# Side-chain replacements in a minibinder against a staphylococcal EIIA domain

The target was the type-1 EIIA domain of the glucoside-specific EIICBA component from Staphylococcus aureus, part of the phosphotransferase system (PTS) for sugar uptake.

Target sequence: DQVFAGKMMGDGVGFIPEKGEIVAPFDGTVKTIFPTKHAIGLESGSGVEVLIHIGIDTVKLNGEGFESLINVDEKVTQGQPLMKVNLAYLKAHAPSIVTPMIITN

Starting minibinder, 63 residues: SIMKEFLRSTAETLVEAYENAADYDDSDMKKALSAILKILTGKPVDPSLSVDEVVQMAKEVLQ

The target site combined nonpolar residues, including Phe34, Pro35, Val59 and Pro100, with polar ones such as His53 and Glu49. The binder covered it with two helices and a loop. Each variant was compared with the baseline, the best design up to that point. All structures and outcomes were computed rather than measured, so every effect on binding is a prediction.

## 1. A32V

For this binder, A32V was predicted to hinder binding severely. Ala32, in helix 2, had rested against target Phe34, and with valine no reliable bound arrangement emerged. The space beside the ring was probably too tight for a branched side chain.

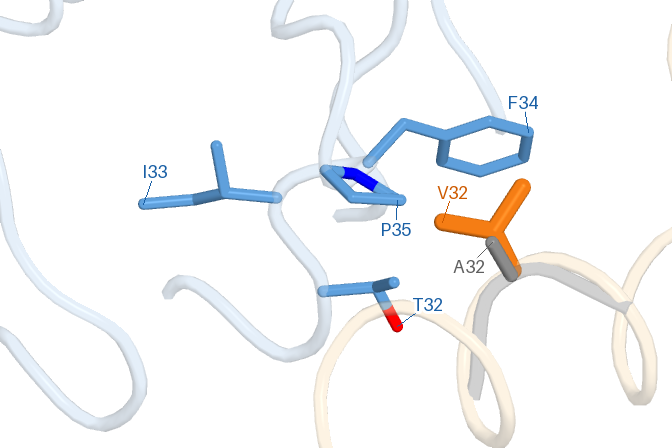
A32V laid onto the earlier pose near target Phe34 and Pro35, with the old side chain gray, the new one orange and target residues blue. Each close-up shows one of several predicted models, with close polar atoms joined by dashes; the description keeps to bonds found in a majority of the models.

## 2. K31L

Variant K31L behaved in the models as an improved binder. In helix 2, Lys31 had touched target Thr32, whereas leucine met target Val72. Pairing two nonpolar side chains plausibly helped, and K31L entered the baseline.

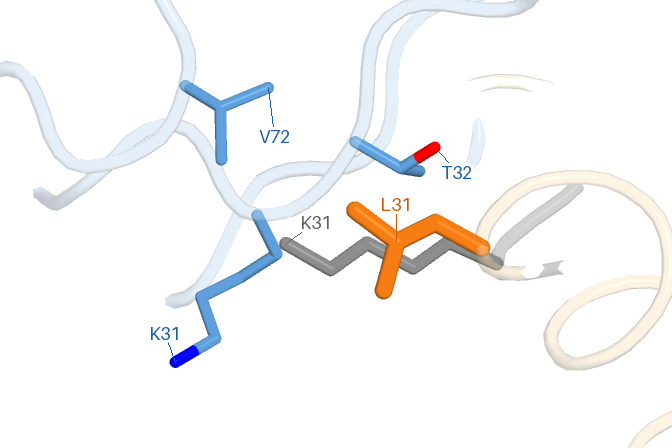
K31L with target Lys31, Thr32 and Val72.

## 3. L31H

Introduced into the binder, L31H gave a lower predicted affinity. Histidine left target Val72 for Thr32. Elsewhere, binder Tyr24 gained a hydrogen bond to target Asn62, while binder Met29 lost touch with target Pro35. The new bond apparently did not repay the lost packing, and leucine stayed.

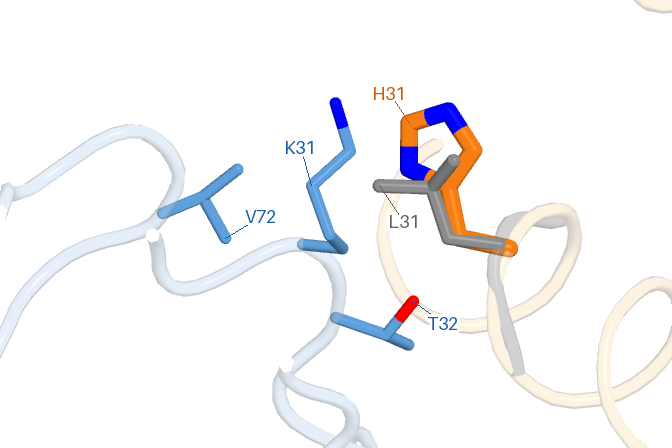
L31H with target Lys31, Thr32 and Val72.

## 4. L14P

The binder bearing L14P was predicted to underperform the baseline by a wide margin. Leu14, in helix 1, had bridged target Phe34 and Val59, but the variant could not be placed with confidence. Proline has less reach and lacks the backbone NH that a helix uses for hydrogen bonding, so both packing and helix may have suffered.

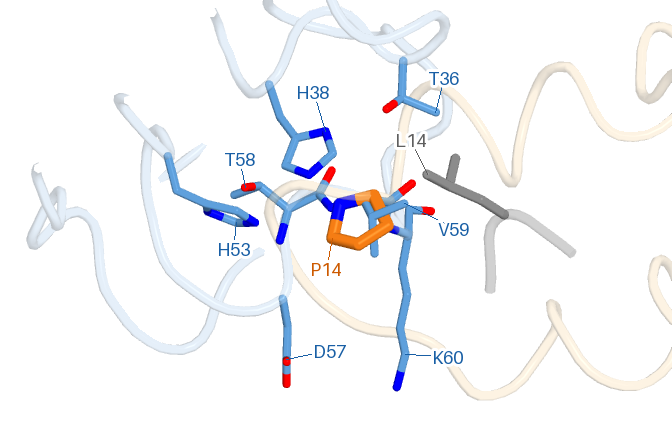
L14P laid onto the earlier pose near target Thr36, His38 and Val59.

## 5. A32V

For the binder now carrying Leu31, A32V again hindered predicted binding severely. The fit of Ala32 against target Phe34 gave way to an uncertain complex. Changing the neighboring residue had apparently made no room for valine, and alanine was kept.

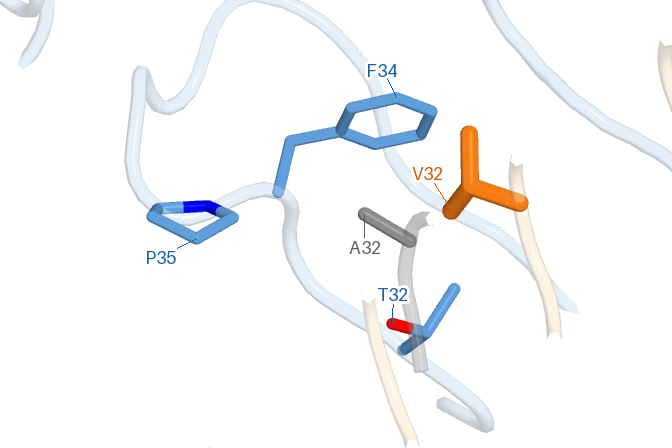
A32V with target Thr32, Phe34 and Pro35.

## 6. L14V

Variant L14V behaved as a badly compromised binder in the calculations. Where leucine had spanned target Phe34 and Val59, valine yielded no dependable complex. Valine is also nonpolar, but it is shorter and branches next to the backbone, which suits helices less. Hydrophobicity alone seemed insufficient here.

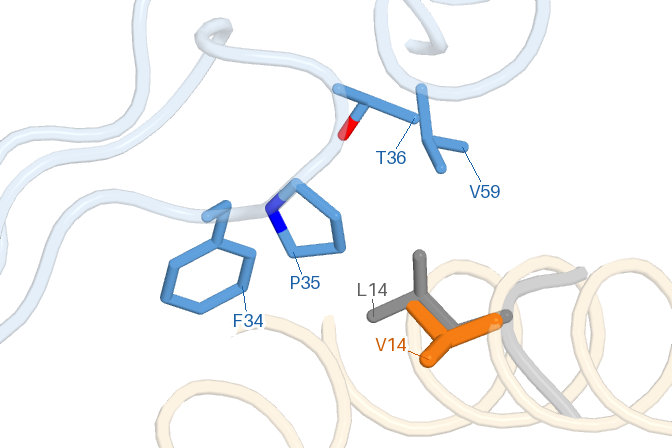
L14V laid onto the earlier pose near target Phe34, Pro35 and Val59.

## 7. T10F

Introduced into helix 1, T10F sharply reduced the predicted affinity. Thr10 had hydrogen-bonded to target His53 and leaned on target Val59, whereas the variant found no convincing position. A phenyl ring cannot make that bond and probably crowded the site.

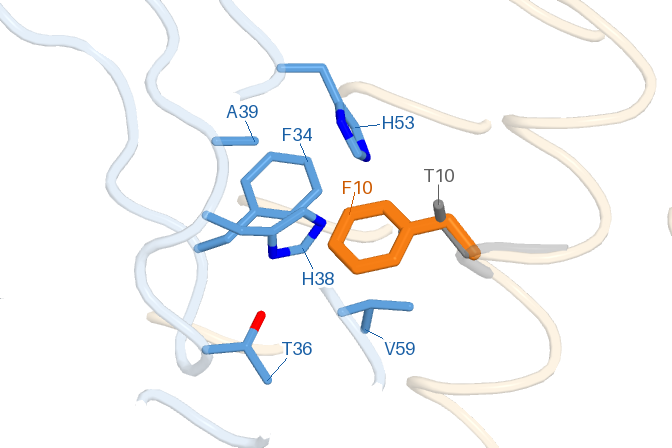
T10F laid onto the earlier pose near target Phe34, His38, His53 and Val59.

## 8. Y24E

The binder bearing Y24E fell far below the baseline in predicted binding. From the binder's loop, Tyr24 had lain against target Pro35 and Thr36; with glutamate, the binding geometry became uncertain. Aromatic rings pack well on proline, and a flexible, charged side chain was probably a poor substitute.

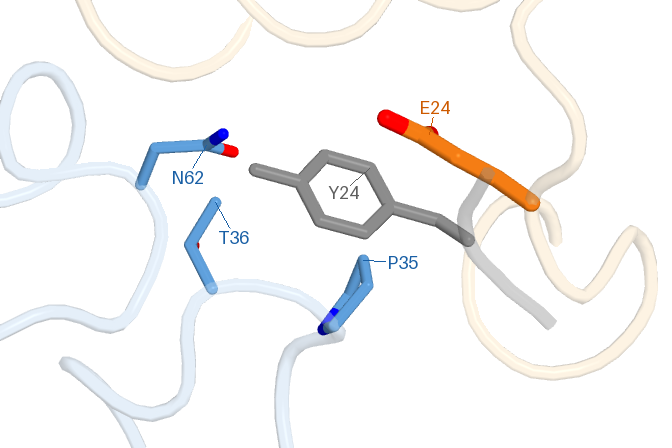
Y24E with target Pro35, Thr36 and Asn62.

## 9. S9R

For this binder, S9R was predicted to hinder binding. Ser9, in helix 1, had no consistent partner, while arginine formed a salt bridge with target Asp57. Binder Ile39 also reached target Leu51, and binder Met29 parted from target Pro35. The contacts did not clearly explain the decline, though a salt bridge may not repay the cost of ordering and desolvating arginine. Serine stayed.

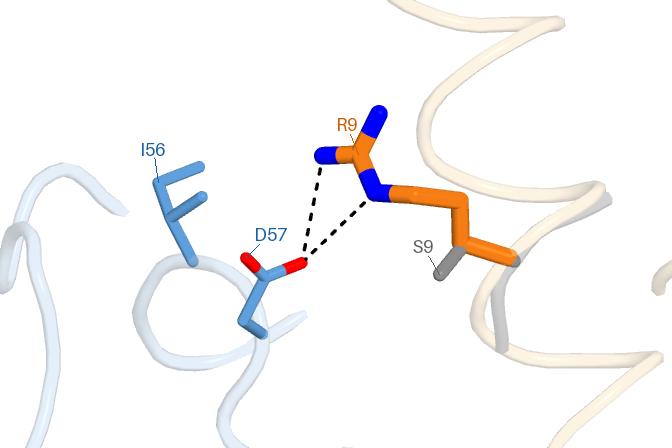
S9R with target Ile56 and Asp57.

## 10. F6I

Variant F6I behaved in the models as a greatly improved binder. At this helix 1 position, isoleucine touched target His53 and Ile56 just as phenylalanine had, and binder Thr10 newly met target Phe34. The smaller side chain may have let the helix settle better, although so modest a change in contacts only partly explained the gain. F6I joined K31L in the baseline.

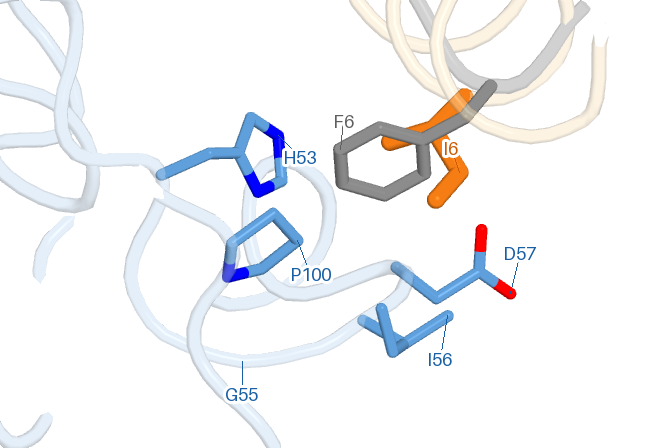
F6I with target His53, Ile56 and Pro100.

## 11. T10I

Introduced into the new baseline, T10I gave a severely compromised predicted affinity. Thr10 had packed against target Phe34 and Val59 while hydrogen-bonding to His53, and isoleucine left no trustworthy complex. It keeps threonine's branching but swaps the hydroxyl for an ethyl group, suggesting that polarity, small size or both mattered.

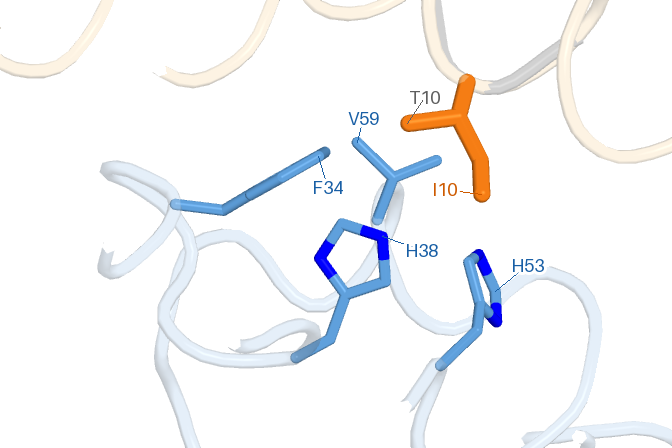
T10I laid onto the earlier pose near target Phe34, His38, His53 and Val59.

## 12. T10Y

The binder bearing T10Y was predicted to underperform the baseline greatly. No well-defined interface replaced threonine's contacts with target Phe34, His53 and Val59. Tyrosine also has a hydroxyl, but carries it at the tip of a large ring, probably too far out to serve the same role.

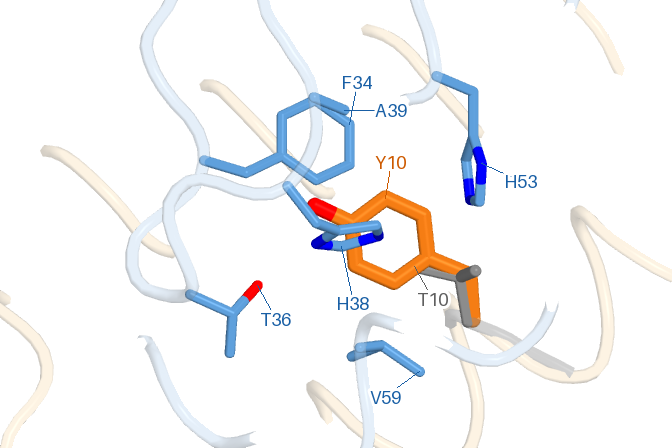
T10Y laid onto the earlier pose near target Phe34, His38, His53 and Val59.

## 13. I6W

For this binder, I6W hindered predicted binding. Tryptophan kept the contact with target Ile56 and reached Met9 and Pro100, but gave up His53. Binder Leu7 also lost target Leu51. Like phenylalanine, it did less well than isoleucine, perhaps because an aromatic ring disturbed the seating of helix 1.

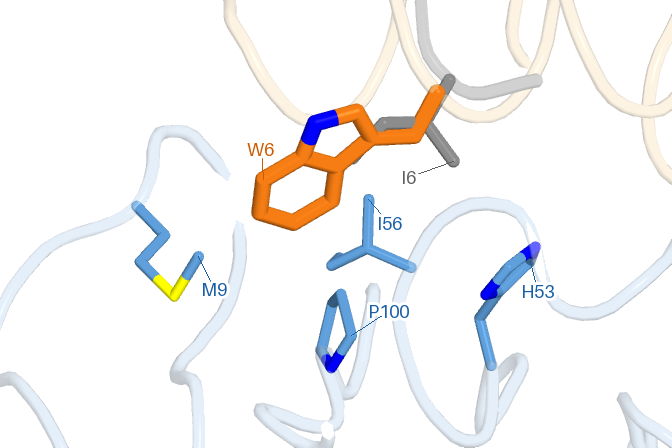
I6W with target Met9, His53, Ile56 and Pro100.

## 14. T10D

Variant T10D behaved as an improved binder in the calculations. Threonine had hydrogen-bonded to target His53, whereas aspartate bonded to and packed against both His38 and His53. It kept target Val59 but not Phe34, and binder Leu14 gained target Pro35. A compact carboxylate can accept hydrogen bonds at either oxygen, which likely suited the neighboring histidines. T10D was carried forward.

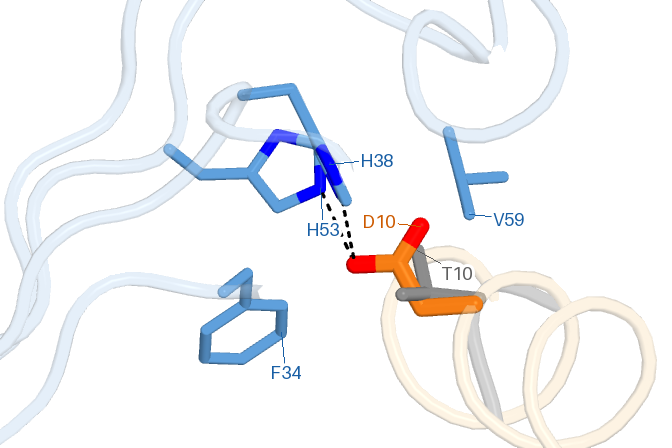
T10D with target Phe34, His38, His53 and Val59.

## 15. L31K

Introduced into this baseline, L31K left the predicted affinity about the same. The restored lysine traded target Val72 for Thr32. Leucine's earlier advantage was thus not evident alongside Ile6 and Asp10, and the contacts did not show why. The baseline kept Leu31.

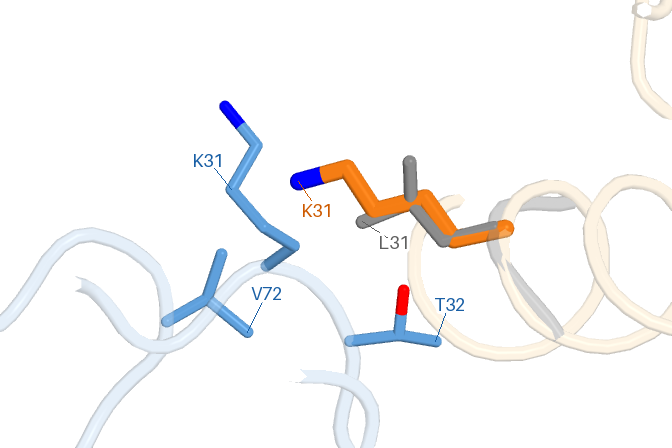
L31K with target Lys31, Thr32 and Val72.

## 16. L14F

The binder bearing L14F was predicted to perform like the baseline. Phenylalanine retained target Phe34, Pro35 and Val59 and added Thr36. Binder Ile6 gained contact with target Ile56, and binder Tyr24 a hydrogen bond to target Asn62, while binder Asp10 and Met29 lost packing against target His53 and Pro35, respectively. Gains and losses seemingly balanced, and leucine stayed.

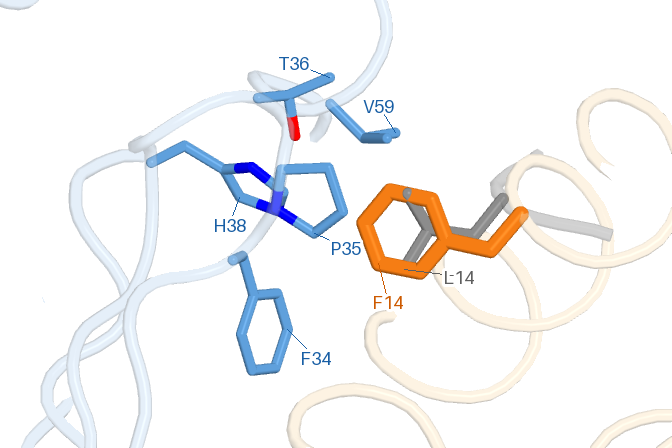
L14F with target Phe34, Pro35, Thr36 and Val59.

## 17. I36H

For this binder, I36H was predicted to hinder binding severely. Histidine at this helix 2 position still touched target Phe34, as isoleucine had. Binder Met3 gained target Met9, but binder Leu7 and Leu31 lost target Leu51 and Val72, respectively. A polar ring in this nonpolar spot may have unsettled both helices, and the replacement was not kept.

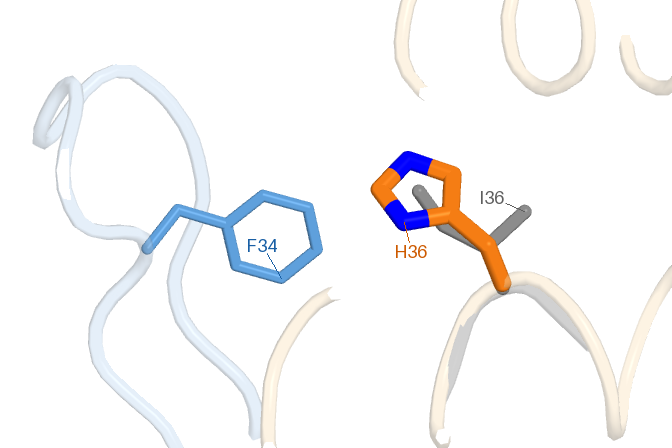
I36H with target Phe34.

## The final design and what the target favored

The best design carried F6I, T10D and K31L. It was predicted to bind far better than the start, with a confidently modelled interface.

Final sequence: SIMKEILRSDAETLVEAYENAADYDDSDMKLALSAILKILTGKPVDPSLSVDEVVQMAKEVLQ

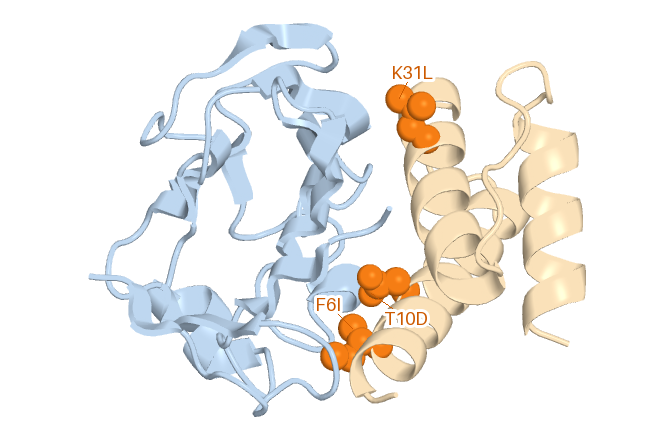
The final complex, with the target pale blue, the binder pale orange and the side chains changed by F6I, T10D and K31L as orange spheres.

In helix 1, the predictions favored isoleucine over aromatic residues at binder position 6, beside target His53. At position 10 they favored a small hydrogen-bonding side chain, best of all aspartate facing target His38 and His53. Phenylalanine, tyrosine and isoleucine all fared very poorly there.

Around target Phe34 and Pro35, the models favored nonpolar packing of the proper size: leucine or phenylalanine at binder position 14, the tyrosine ring at 24, a small alanine at 32 and isoleucine at 36. Position 31 was more forgiving, with leucine ahead of histidine but ahead of lysine in only one background. Binder Met3 against target Pro100 and Ile102, and the salt bridge from binder Lys38 to target Glu49, appeared in both the starting and final designs, but their importance went untested.

The predictions argued against proline or valine at position 14, valine at 32, glutamate at 24 and histidine at 36. They also disfavored arginine at 9 and tryptophan at 6, even though each reached new partners. Overall, they favored a compact polar group at the target's histidines, surrounded by closely fitted nonpolar side chains.